# A minibinder against a Bradyrhizobium gamma-glutamylcyclotransferase family protein

The starting design was a 66-residue minibinder that met its target, a gamma-glutamylcyclotransferase family protein from Bradyrhizobium, with a helix, the following loop and two strands.

Target sequence: MPHVFVFGTLKRGRPLHKCGLDGALLLGEYRTVERFPLVIAGPWFAPMMFNEPSCGHWITGEVYRIDAYRLQKLDRLESLGKPGNFRVAIDVVPVSLGQTVRAFAYMKSRDLAEAAYHSDLLERYEDDRFVAPWRR

Starting binder sequence: NYPYGLYYVIVRDKKTGEEFYLEAEDGESLFQELIDFLAERFPDPRDRSYSYKFYDPDGELVEELD

This is the structural model for those sequences.
């Protein structure tokens, strides 16, 4: 059963959570073992994590245990197969006590930022400007 | 703007030319229906042999995939 680490719009209470993770098993709040750059960027104010370990911060998010069907849906929701969108396996650790977990995370290339950066490097996604696909 | 007060999306199969119509009373529900439809009809998540145009109740294009 794969694990997914979500740090942006898929988190509870964020715009894409229901579409992506409704009914999935939440394991709790986790933090990345490696540092990664996380910013708000692009024309829709999307949270973007770049696959540049050792840059930025330890990123706080949530881990879910999912099945293969849900992973397929998440891949589609996160535009896997479109240039600049990647599913990457990373190590994450509970913010409480617990064991390190290997989880998928959805990262983007810097090209998708389109030179439109709307934040400094973040440790946690709390911005509320994201424009969901159905409101654009 | 034929569907009064509804969001709607037109999905096109690029290989066959077939079109599919989905509609819902709100955009989030329609987007969920779209993701579920695509997962069933085009099960490979990297398959881009389809396109779609997603419209608000005023008939304005709000999202698309070419």
């Amino acid at each position: 059963m794969p694990h997914v680490f979500v740090f942006g719009t898929l988190k509870r209470g964020r715009p894409l959570h229901k579409c992506g993770l409704d009914g999935a098993l939440l394991l709790g709040e986790y933090r990345t073992v490696e540092r990664f750059p996380l910013v708000i960027a692009g024309p829709w104010f999307a949270p973007m994590m770049f696959n540049e370990p050792s840059c930025g911060h330890w990123i706080t998010g949530e881990v879910y245990r999912i099945d293969a069907y849900r992973l397929q849906k998440l891949d589609r929701l996160e535009s896997l197969g479109k240039p600049g969108n990647f599913r990457v396996a990373i190590d994450v650790v509970p913010v409480s006590l617990g064991q390190t977990v290997r989880a998928f995370a959805y990262m983007k290339s810097r090209d998708l930022a389109e030179a439109a950066y709307h934040s400094d490097l973040l440790e946690r996604y709390e911005d509320d400007r994201f424009v969901a696909p159905w409101r654009r | 703007n034929y569907p009064y007060g509804l969001y709607y999306v037109i999905v096109r199969d690029k290989k066959t030319g077939e079109e599919f119509y989905l509609e819902a009373e709100d955009g989030e529900s329609l987007f969920q229906e779209l993701i579920d439809f695509l997962a069933e009809r085009f099960p490979d998540p990297r398959d881009r042999s389809y396109s779609y145009k997603f419209y608000d109740p005023d008939g304005e294009l709000v999202e698309e995939l070419d």

All structures, and all verdicts on whether a swap helped or hurt binding, came from calculation rather than measurement.

The binder's helix laid Ile35, Asp36 and Leu38 against a target helix bearing Lys73, Arg76 and Leu77. Binder Glu28, Phe31, Phe54 and Val62 gathered around Trp134 in a target loop, while binder Glu63 formed a salt bridge with target Arg136. Below, residues belong to the binder unless marked as the target's.

## The helix and the following loop

The first candidate combined Glu28 to Lys, Pro45 to Val, Arg48 to Met and Phe54 to Leu. Glu28 and Phe54 had touched target Trp134. In the loop, Pro45 had met target Gln72 and Asp75, and Arg48 had hydrogen-bonded to the backbone of target Leu80. Predicted binding was reduced. Lys28 kept its contact and Val45 found a shifted site, but Met48 and Leu54 held no steady partners, losses that may explain the result.

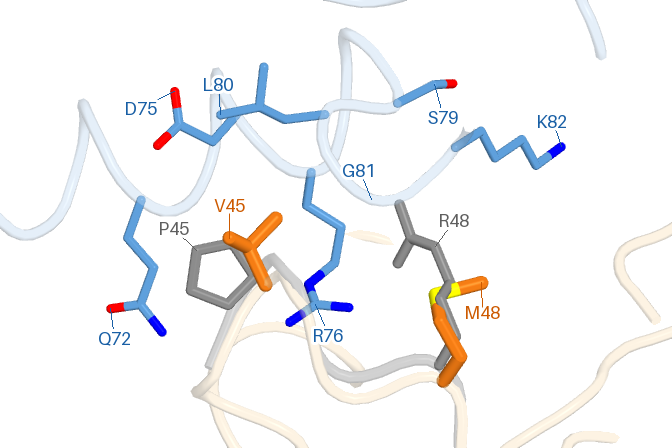
Pro45 to Val and Arg48 to Met near target Asp75, Arg76 and Leu80, with old side chains gray, new ones orange and target residues blue. The close-ups each come from a single predicted structure, whose polar contacts are dashed; the text counts only contacts that most of the models share.

The next, again built on the starting design, carried Glu28 to Val, Gln32 to Ile, Asp44 to Gln and Arg46 to Tyr. The old residues had touched target Trp134, Cys19, Arg76 (only faintly) and Leu80, respectively. The calculation strongly disfavored this set. It gave no reliable placement on the target, leaving the cause unclear.

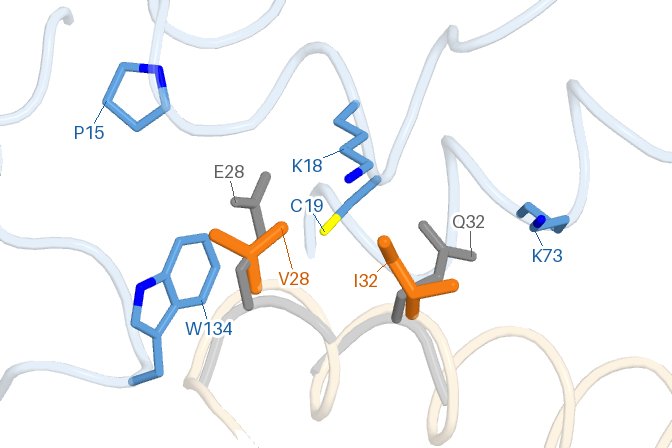
Glu28 to Val and Gln32 to Ile, overlaid on the earlier pose near target Cys19 and Trp134.

Ala39 to Val in the helix came with Val62 to Leu in the fourth strand. Ala39 had just grazed target Tyr69, Lys73 and Arg76, while Val62 lay against target Trp134 and Arg136. The pair was predicted to strengthen binding, and this candidate became the working design. Val39 now nestled among target Tyr69, Gln72, Lys73 and Arg76, and Leu62 kept its predecessor's partners. Valine plausibly filled space that alanine had left empty, though either swap could have contributed.

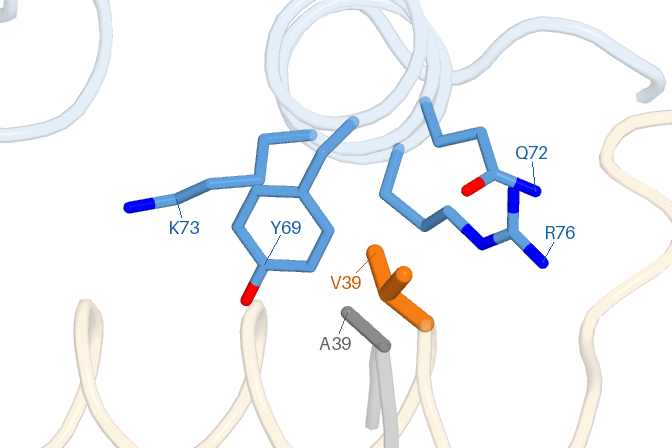
Ala39 to Val among target Tyr69, Gln72, Lys73 and Arg76.

Gln32 to Asp was then joined by three loop swaps: Arg46 to Leu, Asp47 to Lys and Arg48 to Tyr. Gln32 had touched target Cys19, Arg46 had rested on target Leu80 near the like-charged target Arg87, and Arg48 had met target Gly81. Asp47 had no steady partner. Predicted binding improved, and all four swaps were kept. Asp32 retained the cysteine contact and added a salt bridge to target Lys73, while the new loop residues made little or no contact. Elsewhere, Tyr50 gained a backbone hydrogen bond to target Lys82. Adding an acid and removing two arginines may together have suited this positively charged surface.

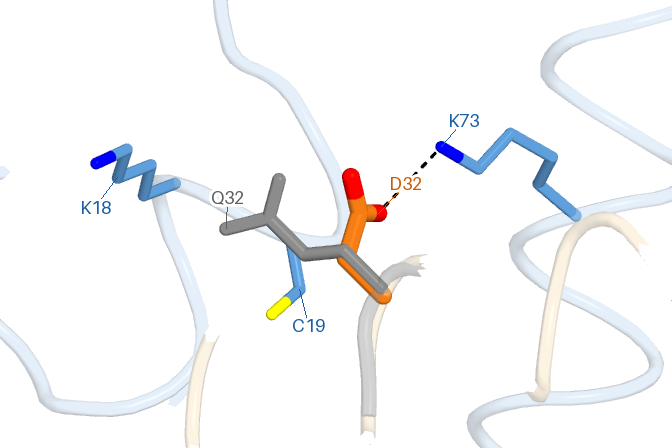
Gln32 to Asp beside target Lys18, Cys19 and Lys73.

## The strands and the middle of the helix

Tyr7 to Arg and Glu63 to Asp altered two strands. Tyr7 had brushed target Trp134, and Glu63 had lain against target Pro133 while pairing with target Arg136. This was a much poorer predicted binder, with no dependable docked structure. The shorter aspartate may have fallen short of its partner, or arginine may have disturbed the packing around position 7.

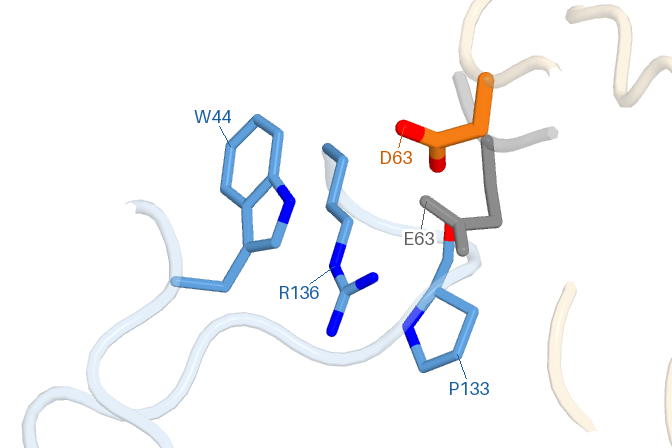
Glu63 to Asp, overlaid on the earlier pose near target Pro133 and Arg136.

Another candidate paired Ile35 to Leu with Leu38 to Glu. Ile35 had sat against target Lys73, Arg76 and Leu77, and Leu38 against the same arginine. The pair was expected to reduce affinity sharply, and the complex could not be modelled with confidence. Although glutamate complements arginine in charge, it may have been a poor substitute for leucine's nonpolar packing.

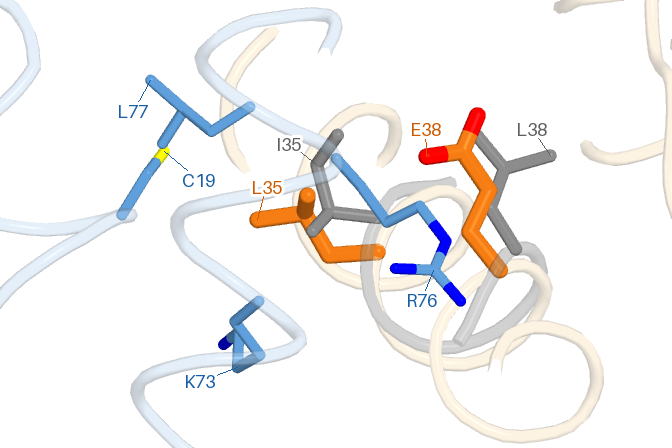
Ile35 to Leu and Leu38 to Glu, overlaid on the earlier pose near target Lys73, Arg76 and Leu77.

Ile35 to Leu was also tried with Pro3 to Ser, at a loop position without steady target contact. The calculation favored this combination, which became the working design. Leu35 touched the same residues as isoleucine had, and Ser3 gained no partner, so the contacts did not explain the improvement. The result did point to Glu38 as the likelier problem in the preceding candidate.

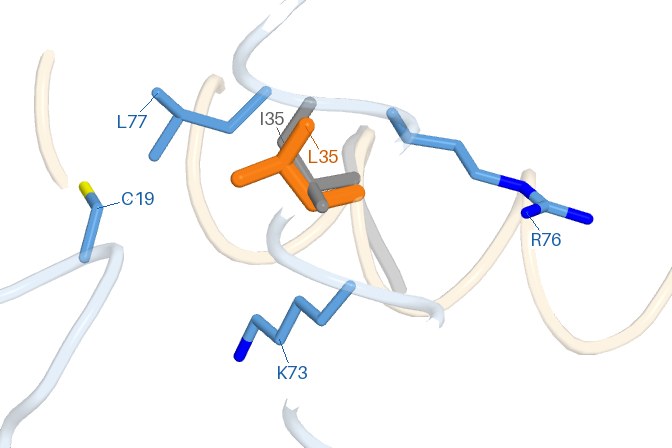
Ile35 to Leu beside target Lys73, Arg76 and Leu77.

Asp36 to Gln and Glu40 to Tyr followed. Asp36 had made a hydrogen bond to target Tyr69 and a salt bridge to target Lys73, whereas Glu40 had no lasting contact. Predicted binding fell steeply, and the binder's position became uncertain. Both swaps removed negative charge, and losing the salt bridge was a likely cost.

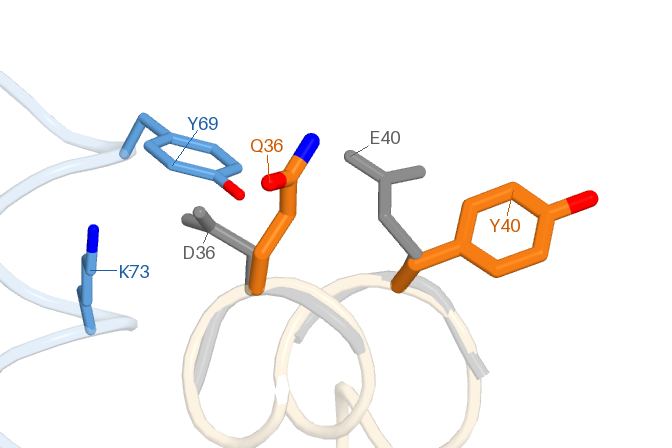
Asp36 to Gln and Glu40 to Tyr, overlaid on the earlier pose near target Tyr69 and Lys73.

Phe31 to Glu replaced a ring that lay on target Pro133 and Trp134, while Asp36 to Leu replaced an acid paired with target Lys73. Together they were predicted to weaken binding greatly, and no trustworthy complex emerged. Each probably mismatched its surroundings, putting charge against nonpolar rings and hydrocarbon where an ion pair had been.

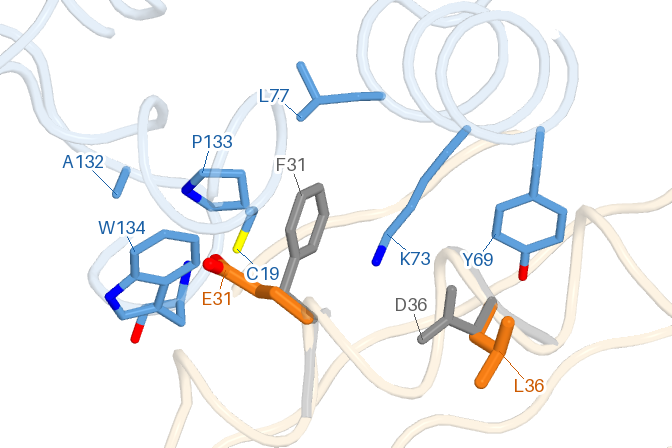
Phe31 to Glu and Asp36 to Leu, overlaid on the earlier pose near target Lys73, Pro133 and Trp134.

Tyr7 to Gln, Leu38 to Ile, Phe42 to Asp and Glu63 to Asp came together. Tyr7 had skimmed target Trp134, and Glu63 had paired with target Arg136. Leu38 and Phe42 had engaged target Arg76, through packing and a backbone hydrogen bond respectively. The candidate was heavily disfavored by the calculation and could not be placed reliably. Asp63 had now appeared in two large predicted losses, but both also changed Tyr7, so neither position could be singled out.

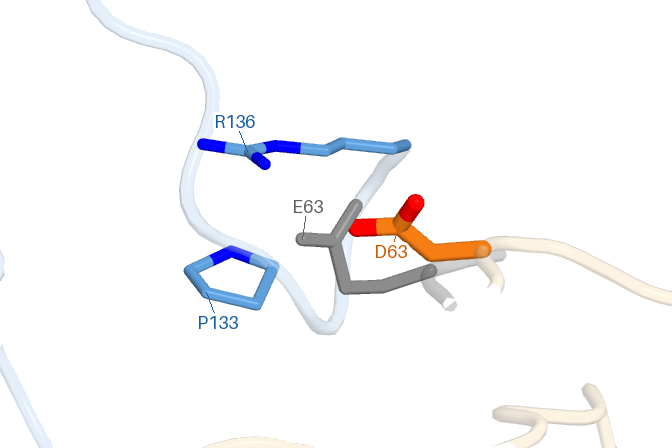
Glu63 to Asp beside target Pro133 and Arg136, superimposed on the earlier pose.

## The helix ends and the surrounding contacts

Asp32 to Glu lengthened an acid paired with target Lys73, and Val39 to Tyr enlarged the residue lying among target Tyr69, Gln72, Lys73 and Arg76. The result was a far poorer predicted binder. Glu32 switched its salt bridge to target Lys18, Tyr39 kept only target Tyr69 and Gln72, and Leu35 lost target Arg76 and Leu77. The larger side chains may have shifted the helix out of its close fit.

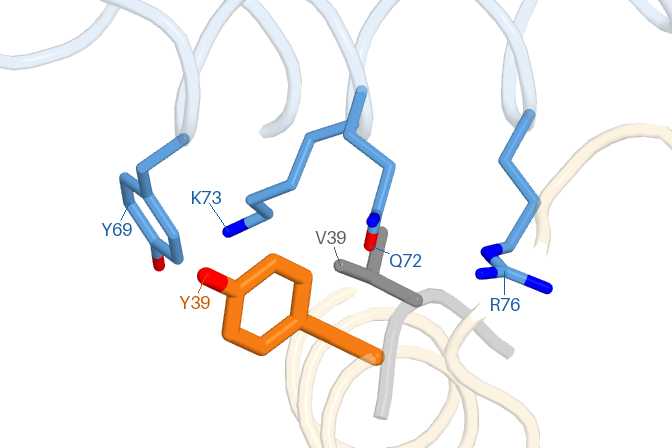
Val39 to Tyr among target Tyr69, Gln72, Lys73 and Arg76.

Glu28 to Ile, at a contact with target Trp134, was combined with Val39 to Asp, facing the target helix. Expected affinity dropped markedly, with no convincing bound arrangement. Despite the basic residues nearby, aspartate may have been costly to bury in valine's place, though Ile28 could also have been responsible.

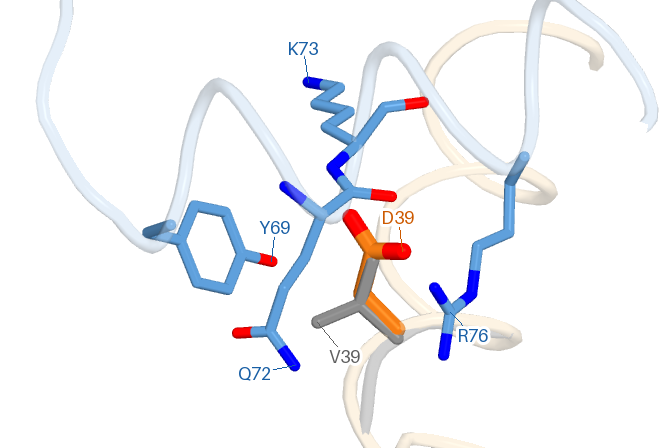
Val39 to Asp, overlaid on the earlier pose near target Tyr69, Gln72, Lys73 and Arg76.

In the strands, Tyr50 to Phe accompanied Glu63 to Lys. Tyr50 had made a backbone hydrogen bond to target Lys82, and Glu63 a salt bridge to target Arg136. Predicted binding was greatly reduced. Both interactions vanished, as did the contact of Phe54 with target Trp134, although Lys63 hydrogen-bonded to the backbone of target Pro133. Reversing the charge beside an arginine probably contributed.

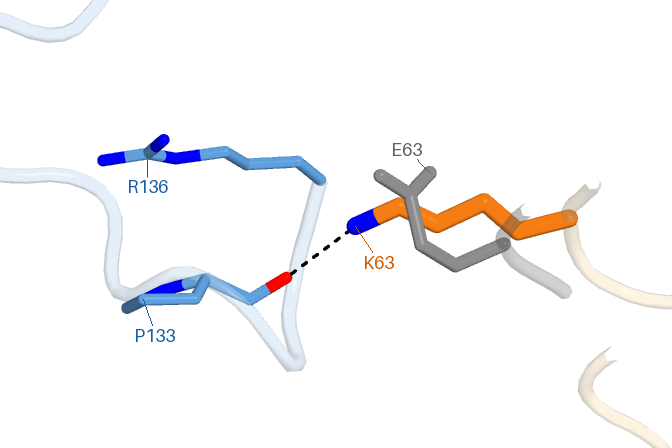
Glu63 to Lys near target Pro133 and Arg136, with the old binder overlaid on the new pose.

Glu28 to Asp shortened a side chain resting on target Trp134, and Asp44 to Val changed a loop residue in faint contact with target Arg76. These swaps were predicted to weaken binding substantially, leaving the binding mode unresolved. Aspartate may have offered the tryptophan too little surface, or branched valine may have distorted the loop.

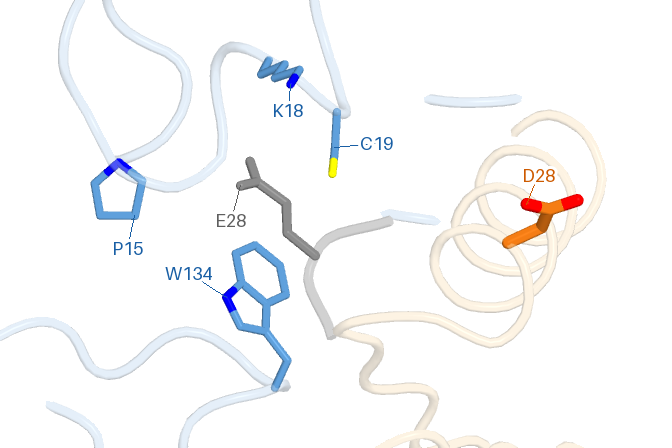
Glu28 to Asp, overlaid on the earlier pose near target Lys18 and Trp134.

Leu35 to Tyr, Asp36 to Asn and Leu38 to Ala changed the face that met target Tyr69, Lys73, Arg76 and Leu77, while Tyr50 to Phe changed a partner of target Lys82. The calculation strongly disfavored the combination and found no well-defined complex. Crowding at 35, lost charge at 36 and reduced packing at 38 were all possible causes.

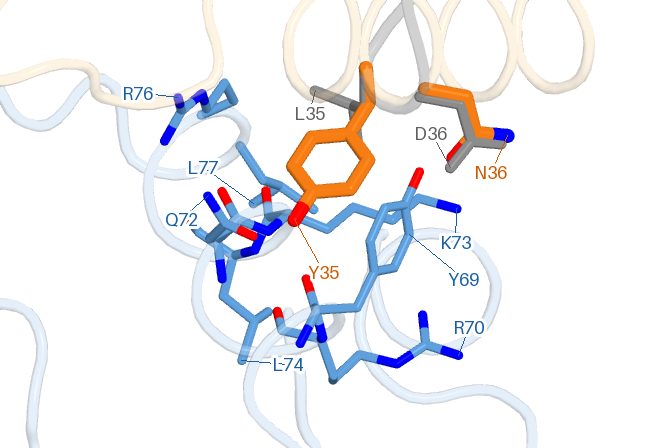
Leu35 to Tyr and Asp36 to Asn, overlaid on the earlier pose near target Tyr69, Lys73, Arg76 and Leu77.

Val39 to Glu was tried with Pro43 to Asp, Leu65 to Lys and Asp66 to Gln. Val39 had rested on the target helix, Pro43 had made backbone hydrogen bonds to target Gln72 and Arg76, and Leu65 and Asp66 had engaged target Lys82. The set was expected to reduce affinity severely, and its modelled placement was unreliable. Lost nonpolar packing at 39 and repulsion between Lys65 and target Lys82 may both have mattered.

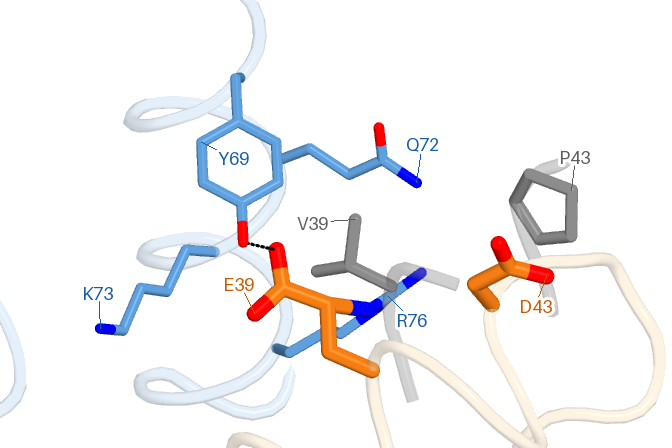
Val39 to Glu and Pro43 to Asp beside target Tyr69, Gln72, Lys73 and Arg76.

## The whole interface

The best design overall carried Pro3 to Ser, Gln32 to Asp, Ile35 to Leu, Ala39 to Val, Arg46 to Leu, Asp47 to Lys, Arg48 to Tyr and Val62 to Leu. It was a far better predicted binder than the starting design, with a confidently modelled interface.

Final binder sequence: NYSYGLYYVIVRDKKTGEEFYLEAEDGESLFDELLDFLVERFPDPLKYSYSYKFYDPDGELLEELD

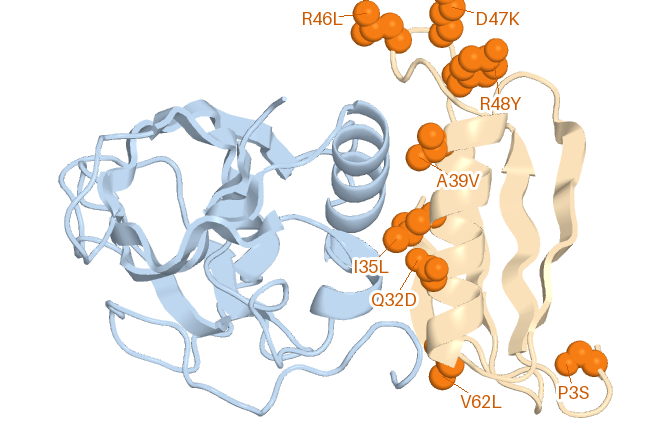
The final complex, with the target pale blue, the binder pale orange and side chains that differ from the start as orange spheres.

Against the target helix, the predictions favored medium-sized nonpolar side chains at binder positions 35, 38 and 39, with aspartates at 32 and 36 pairing with target Lys73. Around target Pro133, Trp134 and Arg136, the favored designs kept aromatic rings at 31 and 54, an aliphatic residue at 62 and glutamates at 28 and 63. Backbone hydrogen bonds from 42, 43, 50 and 66, along with Leu65 against target Lys82, completed the interface.

The calculation disfavored candidates that put acids at 31, 38 or 39, placed bulky tyrosine at 35 or 39, neutralized Asp36, or replaced Glu28 or Glu63. Because the swaps came in groups, these are inferred cautions rather than isolated effects. Overall, the predictions favored acids that could reach the target's basic residues without displacing the binder's nonpolar contacts.